Designing a nanobody against barstar

The target is barstar (barnase inhibitor) from Nocardioides: MSGLEALLDGLLAPGVHRLHPSYDVGGLRPVVEHAGWRWAHLDGWTRETKGEVLHGLGEVLGFPEHYGRNLDALADCLDDICDATVLVWEGWGAFAVTDEPTFAVVVEILRRRTGRKGAAAFSVLLTGAGLDLALPELD

The starting nanobody, numbered sequentially along its chain like the target: QVQLVESGGGLVQAGDSLRLSCAASGRTLSTYAEGWFRQAPGKERERVASIRISDGSTDYADSVKGRFTISRDNAKRTLYLQMNTLKPEDTAVYYCAALFRRQGWYWGQGTQVTVSS

Predicted complex (target, then binder):
């Protein structure tokens, strides 16, 4: 059983994980959706700024039109997610190496949402080039 | 500073192969990744392939998997893109890029690849 299968089956708690490079991101959507989770994919390869990342997150997670594209608004909109959701953030390194302090805050906001009890399950998978982070890896 | 210079582009027919090269010159900076991006007319620049410097792992856009191969010659400071089975949809300006600590992606000037049917 792969780490992703364990996560989707509820055997591993939701969280922020690095995805092992052996996973083919292009093939993940059917696996995630077959397991009953909503698929969200952030293409981060050219997103280097806070604004670009917050805009992208709002788009892929389906945030409402009035979403303010700031860190407080991000946290608020994440709380409103009512479907089990996997967010795959591909190419996160562009943002992480360009604005490391803001990247750390965004990751912490995401992590706090993944740990929220009583809310719809929310998990984040980081894949592609980036910093060496002290995050657990899914095999 | 650092300069990235692409070469190897041109006009080819569908089904042909091309090999792009990217020579790095100038000041050596710490990089986290190197890659090839492309931009077709009227479209945003998209990632084609990347290689992570720390472990050599590679990543490809779905549209090019199985047809394109990224590789690096560390001694020559040269990044390559082998493009096989080219399609008209691969027509674009191809950019070499390097991901530098605190700077983000640094781009070459680009090389045109045109694939006729």
């Amino acid at each position: 059983m792969s780490g992703l299968e364990a996560l989707l089956d509820g055997l591993l708690a939701p969280g922020v994980h690095r995805l092992h490079p052996s996973y083919d991101v292009g093939g993940l959507r059917p696996v995630v959706e077959h397991a009953g989770w909503r698929w969200a994919h952030l293409d981060g390869w050219t997103r280097e700024t806070k604004g670009e990342v917050l805009h992208g997150l709002g788009e892929v997670l389906g945030f409402p039109e009035h979403y303010g594209r700031n860190l407080d608004a991000l946290a608020d909109c994440l709380d409103d997610i009512c479907d089990a959701t996997v967010l795959v953030w591909e190419g996160w390194g562009a943002f992480a190496v360009t604005d490391e302090p803001t990247f750390a805050v965004v990751v912490e906001i995401l992590r706090r949402r993944t740990g929220r009890k009583g809310a719809a399950a929310f998990s984040v998978l980081l894949t592609g080039a980036g910093l060496d982070l002290a995050l657990p890896e899914l095999d | 500073q650092v300069q990235l210079v692409e070469s190897g582009g041109g006009l080819v027919q569908a089904g042909d192969s091309l090999r792009l090269s990217c020579a790095a010159s100038g000041r050596t900076l710490s990089t986290y990744a190197e890659g090839w991006f492309r931009q077709a007319p009227g479209k945003e620049r998209e990632r084609v392939a990347s290689i992570r410097i720390s472990d050599g792992s590679t990543d490809y856009a779905d549209s090019v998997k199985g047809r394109f191969t990224i590789s690096r010659d560390n001694a020559k400071r040269t990044l390559y893109l082998q493009m096989n089975t080219l399609k008209p949809e691969d027509t674009a300006v191809y950019y070499c890029a390097a991901l530098f600590r605190r700077q983000g992606w640094y781009w070459g000037q680009g090389t045109q690849v045109t694939v006729s049917s």

All structures and outcomes here are a model's predictions, unverified by measurement.

If a variant with S50A, F100Y and R102D were made, would it lose grip on the target?

Result: Yes, its predicted grip loosens greatly, and the model cannot place it reliably. In the starting binder, Ser50 in CDR2 rests against the target's Trp45. In CDR3, Phe100 grazes the target's Val97 and Arg102 forms a backbone-to-backbone hydrogen bond with it. Reversing the charge at 102 may disturb that loop, but the edits cannot be judged separately.

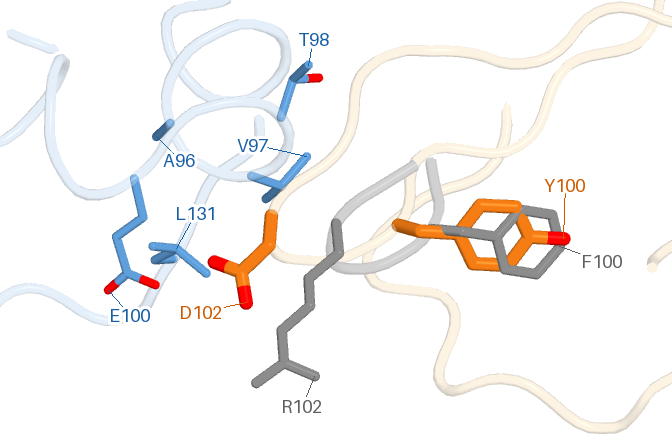
R102D and F100Y on the earlier pose near target Val97, Thr98 and Glu100, with old side chains gray, new ones orange and target residues blue. Here and below, any dashes link polar atoms that lie close in one sampled model; the description keeps to bonds found in a majority of the models.

How does a variant with R52Y, L99N and W105I fare against the starting design?

Result: It is predicted to fare worse, with a shifted pose. Position 52 trades a salt bridge with the target's Asp132 for packing on Trp45 and Ala129. Position 99 leaves the target's Gly93 and Val97 for Trp45. Ile105 packs on the target's Trp45, Thr46 and Glu48 but lacks tryptophan's hydrogen bonds, and Arg102's bond to Val97 disappears. New contacts from the binder's Tyr32 apparently do not repay these losses.

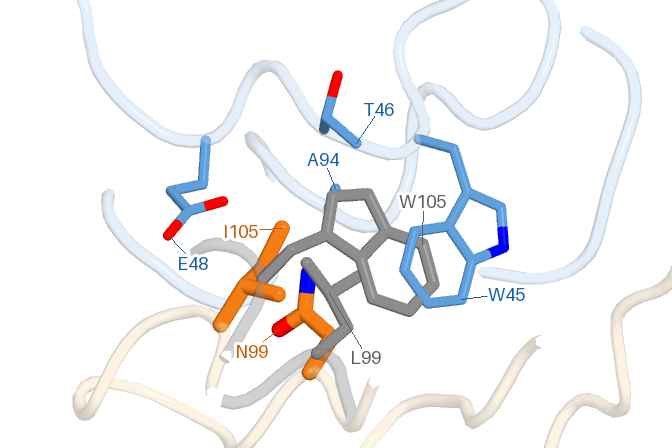
W105I and L99N near target Trp45, Thr46 and Glu48, with the old binder laid onto the new pose.

Should the combination of Y32F, S57R and R102G be considered a downgrade?

Result: No, it is a predicted upgrade and becomes the best design so far. Without its hydroxyl, the CDR1 ring at 32 stays on the target's Val97 and meets Gly130 instead of Leu131. Arg57 in CDR2 packs on the target's Pro21, as serine did. Gly102 keeps the bond to Val97, which needs only backbone atoms. The binder's Asp59 also no longer sits close to the target's Glu90, perhaps easing repulsion between the two acids.

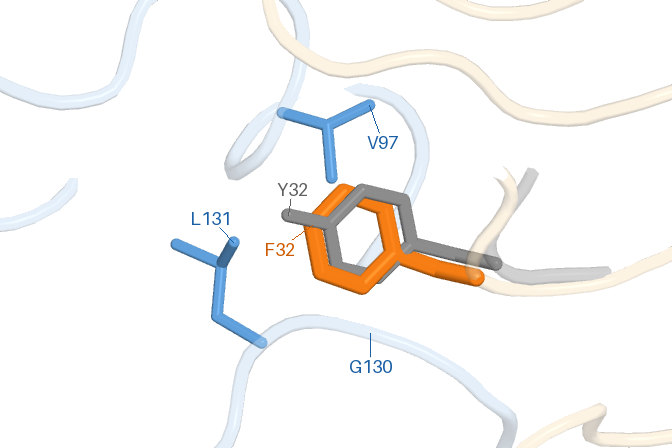
Y32F beside target Val97, Gly130 and Leu131.

If we introduced L99T and Q103H, should we expect the binder to improve?

Result: No, expect a steep decline, with no dependable pose. In CDR3, Leu99 packed on the target's Val97, while Gln103 only brushed Glu48 and Thr98. Threonine is shorter and more polar than leucine, so poorer cover of the nonpolar valine is a plausible cause, though His103 may contribute.

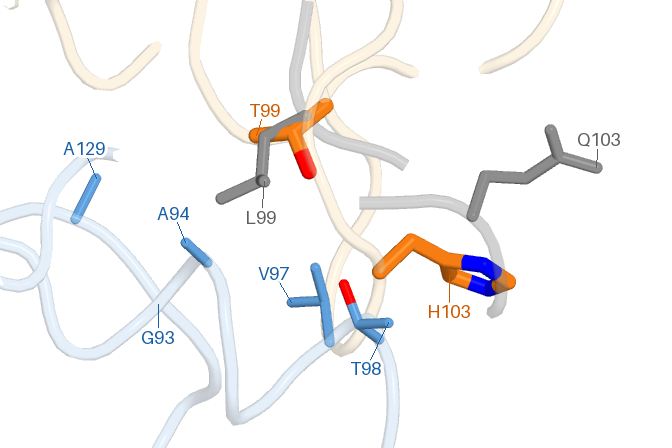
L99T and Q103H on the earlier pose, near target Ala94, Val97 and Thr98.

Would F32L, G102R and G104S together cost the binder its grip?

Result: Yes, the modelled grip loosens sharply. Leu32 reaches the target's Leu131 but gives up the ring's packing on Val97 and Gly130. Arg102 hardly meets Val97, and the backbone bond is gone. Ser104 gains a hydrogen bond to the target's Glu48, which glycine only grazed, yet the neighbouring Trp105 loses its own. The weakened hold around Val97 probably matters more than the new bond.

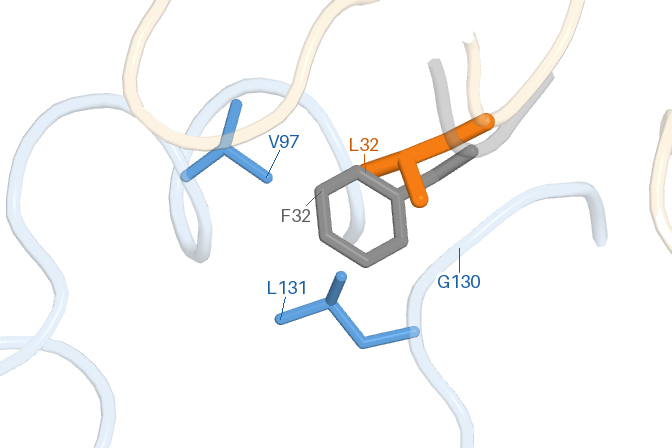
F32L beside target Val97, Gly130 and Leu131.

How do A33M and R57Y fare compared with the best design so far?

Result: They are predicted to fare better, and both are carried forward. Ala33 in CDR1 had no lasting contact, whereas the long, flexible methionine reaches the target's Trp45 and Ala129. Tyr57 packs on the target's Pro21 as arginine did, and the binder's Asp59 comes off Trp45. Methionine's added nonpolar packing is the likeliest explanation, although a tyrosine ring also suits proline.

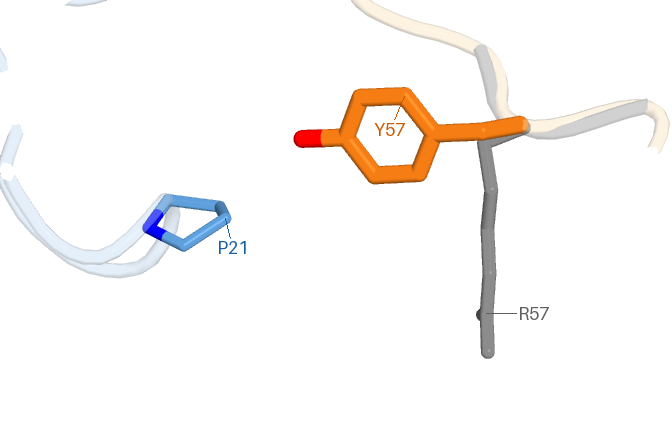
R57Y beside target Pro21, with the old binder laid onto the new pose.

Is a variant with S50N, L99V and G102D a downgrade?

Result: Yes, a large predicted downgrade. Each edited position keeps its contact with the target: Asn50 with Trp45, and Val99 and Asp102 with Val97. Elsewhere, the binder gains contacts with the target's Gly93, Ala94 and Thr98, while Met33 loses Ala129 and Arg101 loses Val97. This hints at a less favourable seating, but hardly explains so large a drop.

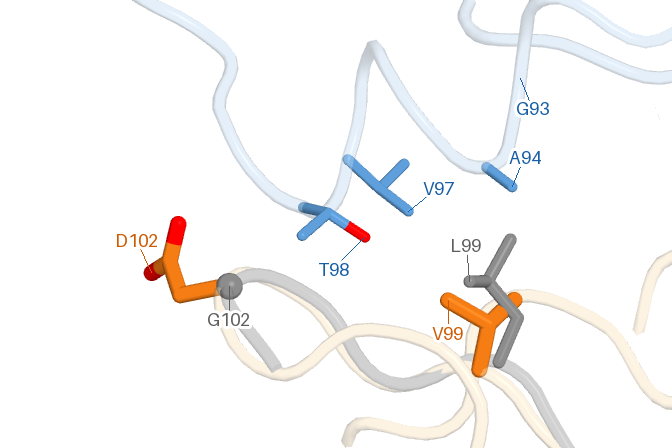
L99V and G102D near target Gly93, Ala94, Val97 and Thr98.

Should we expect improvement from Y57V, L99P and F100E?

Result: No, expect a severe decline, and no convincing pose emerges. Valine removes the ring that lay on the target's Pro21. Proline replaces the leucine that packed on the target's Val97 and constrains the CDR3 backbone, while glutamate puts a charge where Phe100 skimmed that valine. Any of these could be responsible.

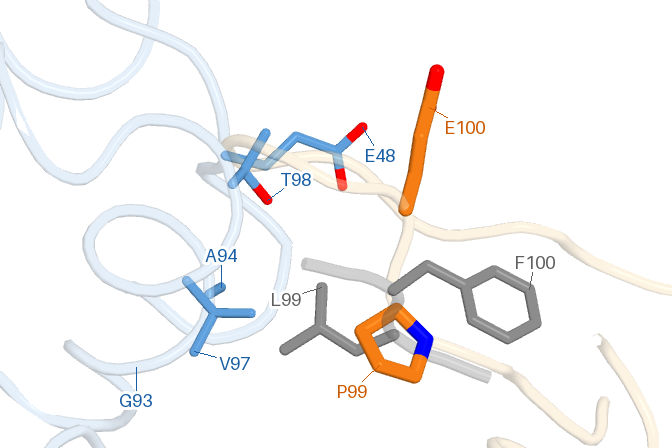
L99P and F100E on the earlier pose, near target Ala94, Val97 and Thr98.

With R101Y, G102W and G104S, would the binder lose grip?

Result: Yes, its computed grip loosens drastically, leaving its position uncertain. Arg101 packed on the target's Val97, Gly102 bonded to that residue's backbone, and Gly104 lay lightly against Glu48 and Thr98. Glycine allows backbone turns that other residues resist, so replacing both may change the shape of CDR3.

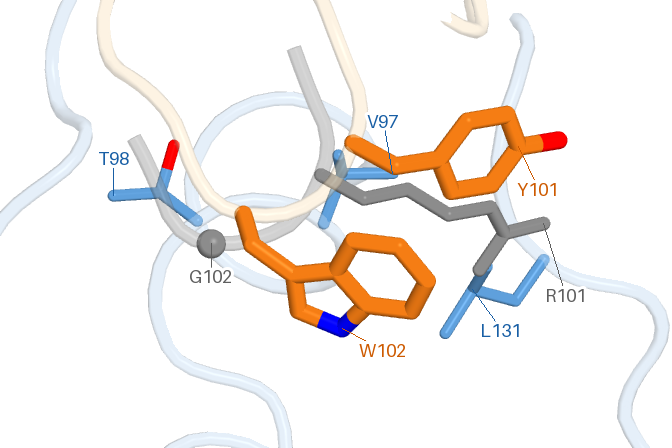
G102W and R101Y near target Val97, Thr98 and Leu131.

How does the binder fare with R52A, Y57E and L99M?

Result: It is predicted to fare much worse. Ala52 gives up arginine's faint contact with the target's Ala129 and Gly130, and Glu57 stays on Pro21. Met99 spreads over the target's Gly93, Ala94 and Val97, but the binder's Arg101 loses Val97, and its Asp59 again approaches the target's Glu90. Extra negative charge in CDR2 or a displaced CDR3 could explain the decline.

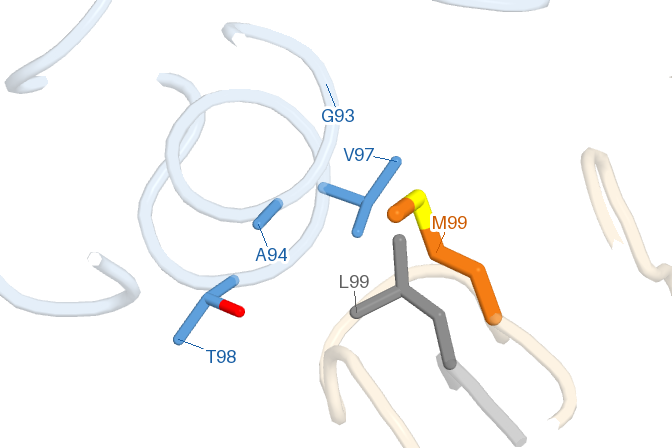
L99M against target Gly93, Ala94 and Val97.

Should R52A, F100V and R101Y together count as a downgrade?

Result: No, this is a predicted upgrade and the new best design so far. Ala52 again has no lasting contact, and Val100 grazes the target's Val97 as phenylalanine did. Tyr101 takes over arginine's packing on Val97, where an uncharged ring may fit better. The binder's Phe32 gains the target's Ala129, while its Asp62 loses a hydrogen bond to Gly26. R52A and R101Y each appeared in a declining variant earlier, so an edit cannot be judged by one combination.

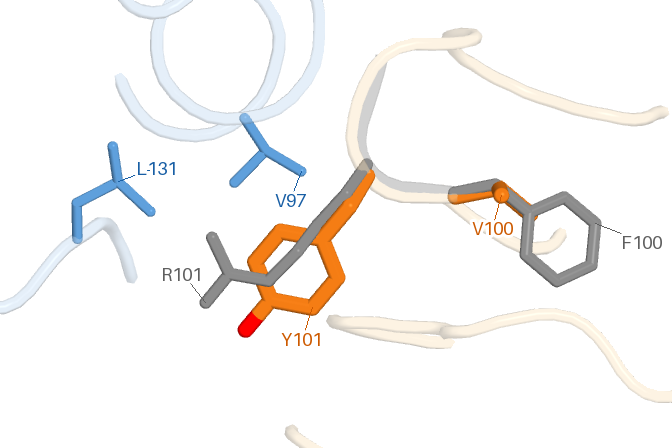
R101Y and F100V near target Val97 and Leu131.

If we introduced L29D, S30N and Q103E, should the binder improve?

Result: No, expect no meaningful change, and the edits are not kept. Positions 29 and 30 in CDR1 have no steady hold on the target before or after, and Glu103 brushes the target's Thr98 just as glutamine did. These positions probably tolerate polar changes because they contribute little to the interface.

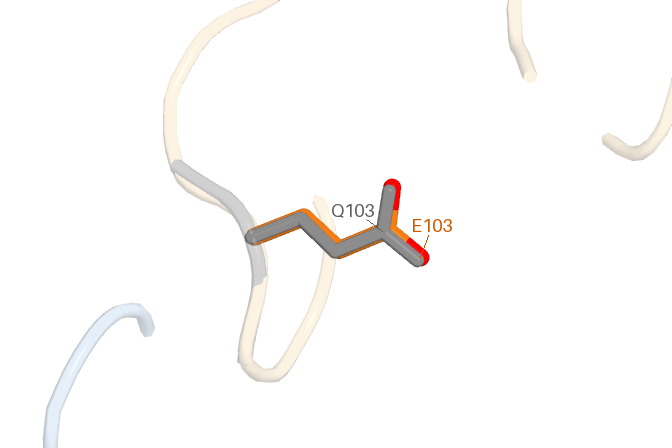
Q103E, with no target residue close enough to be drawn.

Would the binder lose grip with F32Y and V100F?

Result: Yes, its predicted grip loosens considerably. Tyr32 keeps the packing on the target's Val97, Ala129 and Gly130 and adds a hydrogen bond to Gly130's backbone. Phe100, like valine, only skims Val97, while the binder's Leu99 loses the target's Ala94. A hydroxyl must shed water to enter an interface, so its new bond need not be a net gain, and the larger residue at 100 may nudge CDR3.

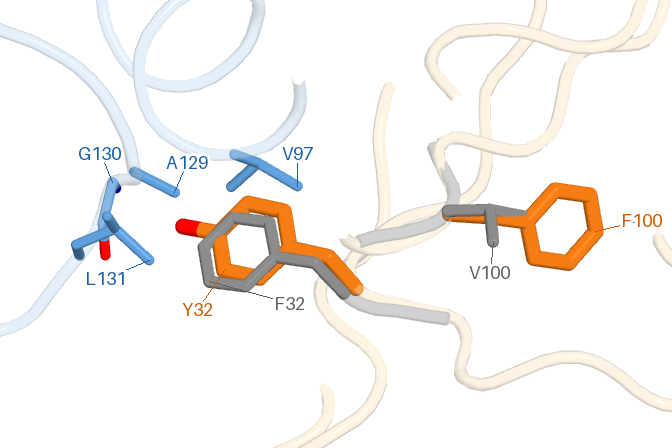
F32Y and V100F near target Val97, Ala129 and Gly130.

How does the pair F32Y and Y57R compare with the best design so far?

Result: It is predicted to fare worse. Tyr32 again keeps its packing and bonds to the target's Gly130, while Arg57 is as lightly engaged with the target's Pro21 as tyrosine was. The contacts do not explain the decline. With the previous step, it suggests that phenylalanine is preferred at 32, although neither step tests F32Y alone.

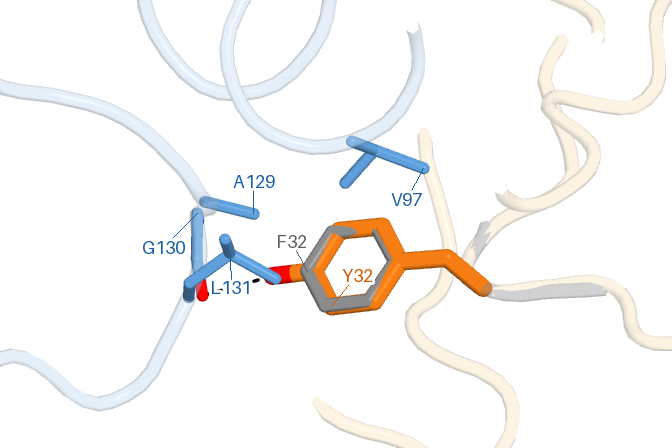
F32Y beside target Val97, Ala129 and Gly130.

Is a variant with F32L, L99H and Y101V a downgrade?

Result: Yes, a major one in the model, which finds no trustworthy pose. All the replaced residues packed on the target's Val97, with Phe32 also covering Ala129 and Gly130, and Leu99 covering Ala94. Shrinking both rings and making 99 more polar likely breaks up this nonpolar cluster.

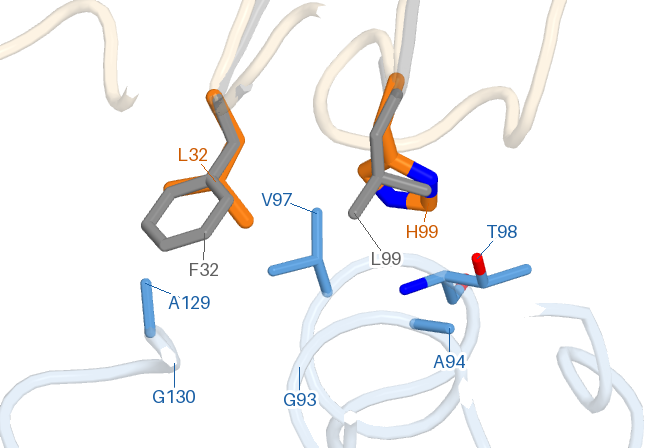
F32L and L99H on the earlier pose, near target Ala94, Val97 and Ala129.

Should we expect M33I, S50R and G102L to improve the binder?

Result: No, expect a sharp decline, with no settled placement on the target. Branched isoleucine may not span the target's Trp45 and Ala129 as methionine did. Arginine brings bulk and charge where Ser50 just touched Trp45, and leucine could hinder the backbone bond from 102 to the target's Val97.

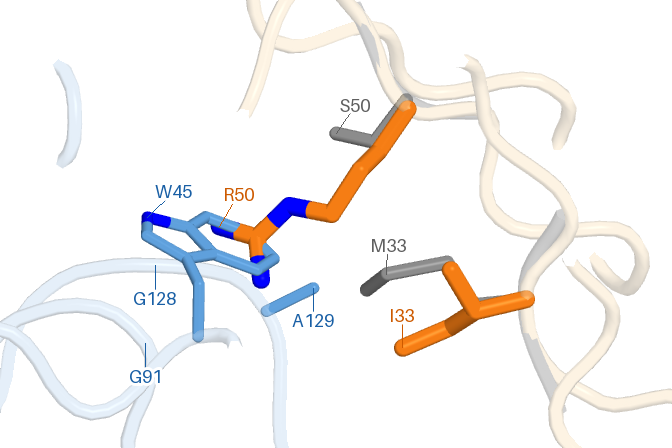
M33I and S50R on the earlier pose, near target Trp45 and Ala129.

If F32W, V100L and G104Y were made, would the binder lose grip?

Result: Yes, its modelled grip loosens greatly, and the pose is unresolved. Every edit adds bulk: at 32 against the target's Val97, Ala129 and Gly130, at 100 beside Val97, and at 104 beside Glu48 and Thr98. Crowding is a reasonable inference, though its source is unclear.

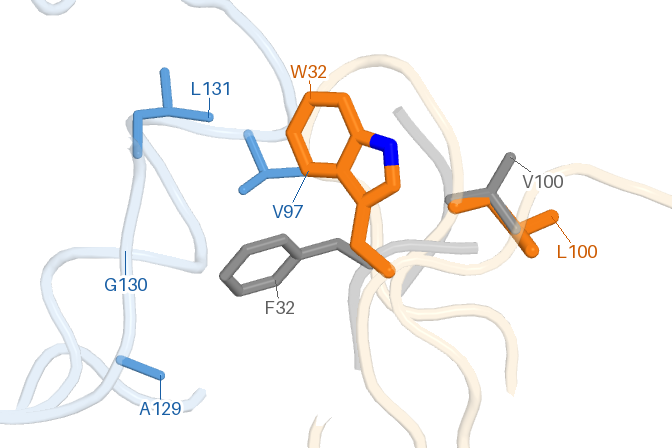
F32W and V100L on the earlier pose, near target Val97, Ala129 and Gly130.

How does a variant with Y101I, G102A and G104N fare?

Result: It is predicted to fare far worse, without a reliable pose. Isoleucine removes a ring from the target's Val97. The other edits replace the glycines that bonded to Val97 and bordered Glu48 and Thr98, so lost packing and a strained CDR3 are both possible.

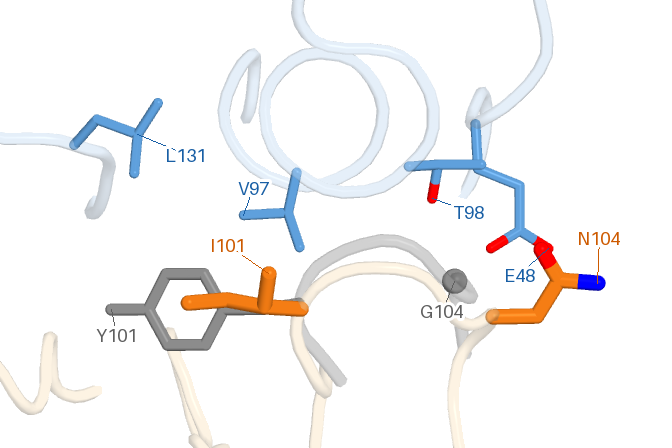
Y101I and G104N near target Glu48, Val97 and Thr98.

The best design overall carries Y32F, A33M, R52A, S57Y, F100V, R101Y and R102G. It is predicted to bind far better than the start, and the model is confident of its interface.

Its sequence is: QVQLVESGGGLVQAGDSLRLSCAASGRTLSTFMEGWFRQAPGKERERVASIAISDGYTDYADSVKGRFTISRDNAKRTLYLQMNTLKPEDTAVYYCAALVYGQGWYWGQGTQVTVSS

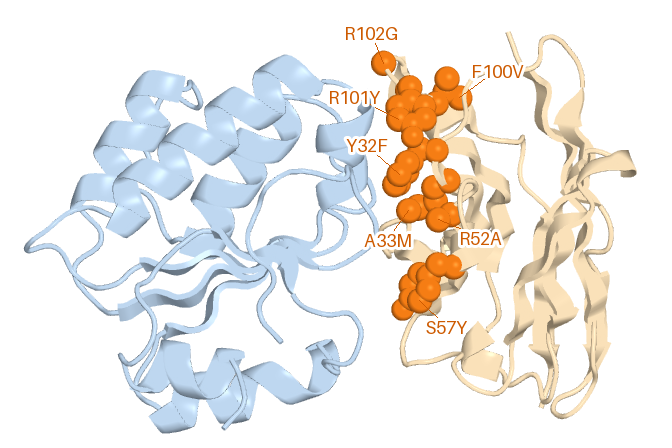
The final complex, with the target pale blue, the binder pale orange and side chains that differ from the start as orange spheres.

What does this target want from a binder? The predictions favor nonpolar cover around its helical Val97: phenylalanine at binder position 32, which also reaches Ala129 and Gly130, leucine at 99, which also reaches Ala94, and tyrosine at 101. They favor glycine at 102, bonding to Val97 through its backbone, and glycine at 104, probably for the shape of the loop.

Around the target's loop residue Trp45, they favor a long nonpolar side chain, methionine, at binder position 33. The binder's unedited framework contributes here too: aromatic Phe37 packs on Trp45 and Thr46, Trp107 packs on Thr46, and positive Arg47 lies on Trp45 while forming a salt bridge with Glu90. The binder's Trp105 hydrogen-bonds to the target's Trp45 and Glu48.

Because edits came in groups, these preferences are inferences. The predictions argue against replacing the binder's Leu99, Gly102, Gly104 or Ser50, resizing Phe32 or adding a hydroxyl to it, and bringing acidic side chains near the target's Glu90. They favor preserving the packing around Val97 and Trp45 over adding a hydrogen bond at its edge.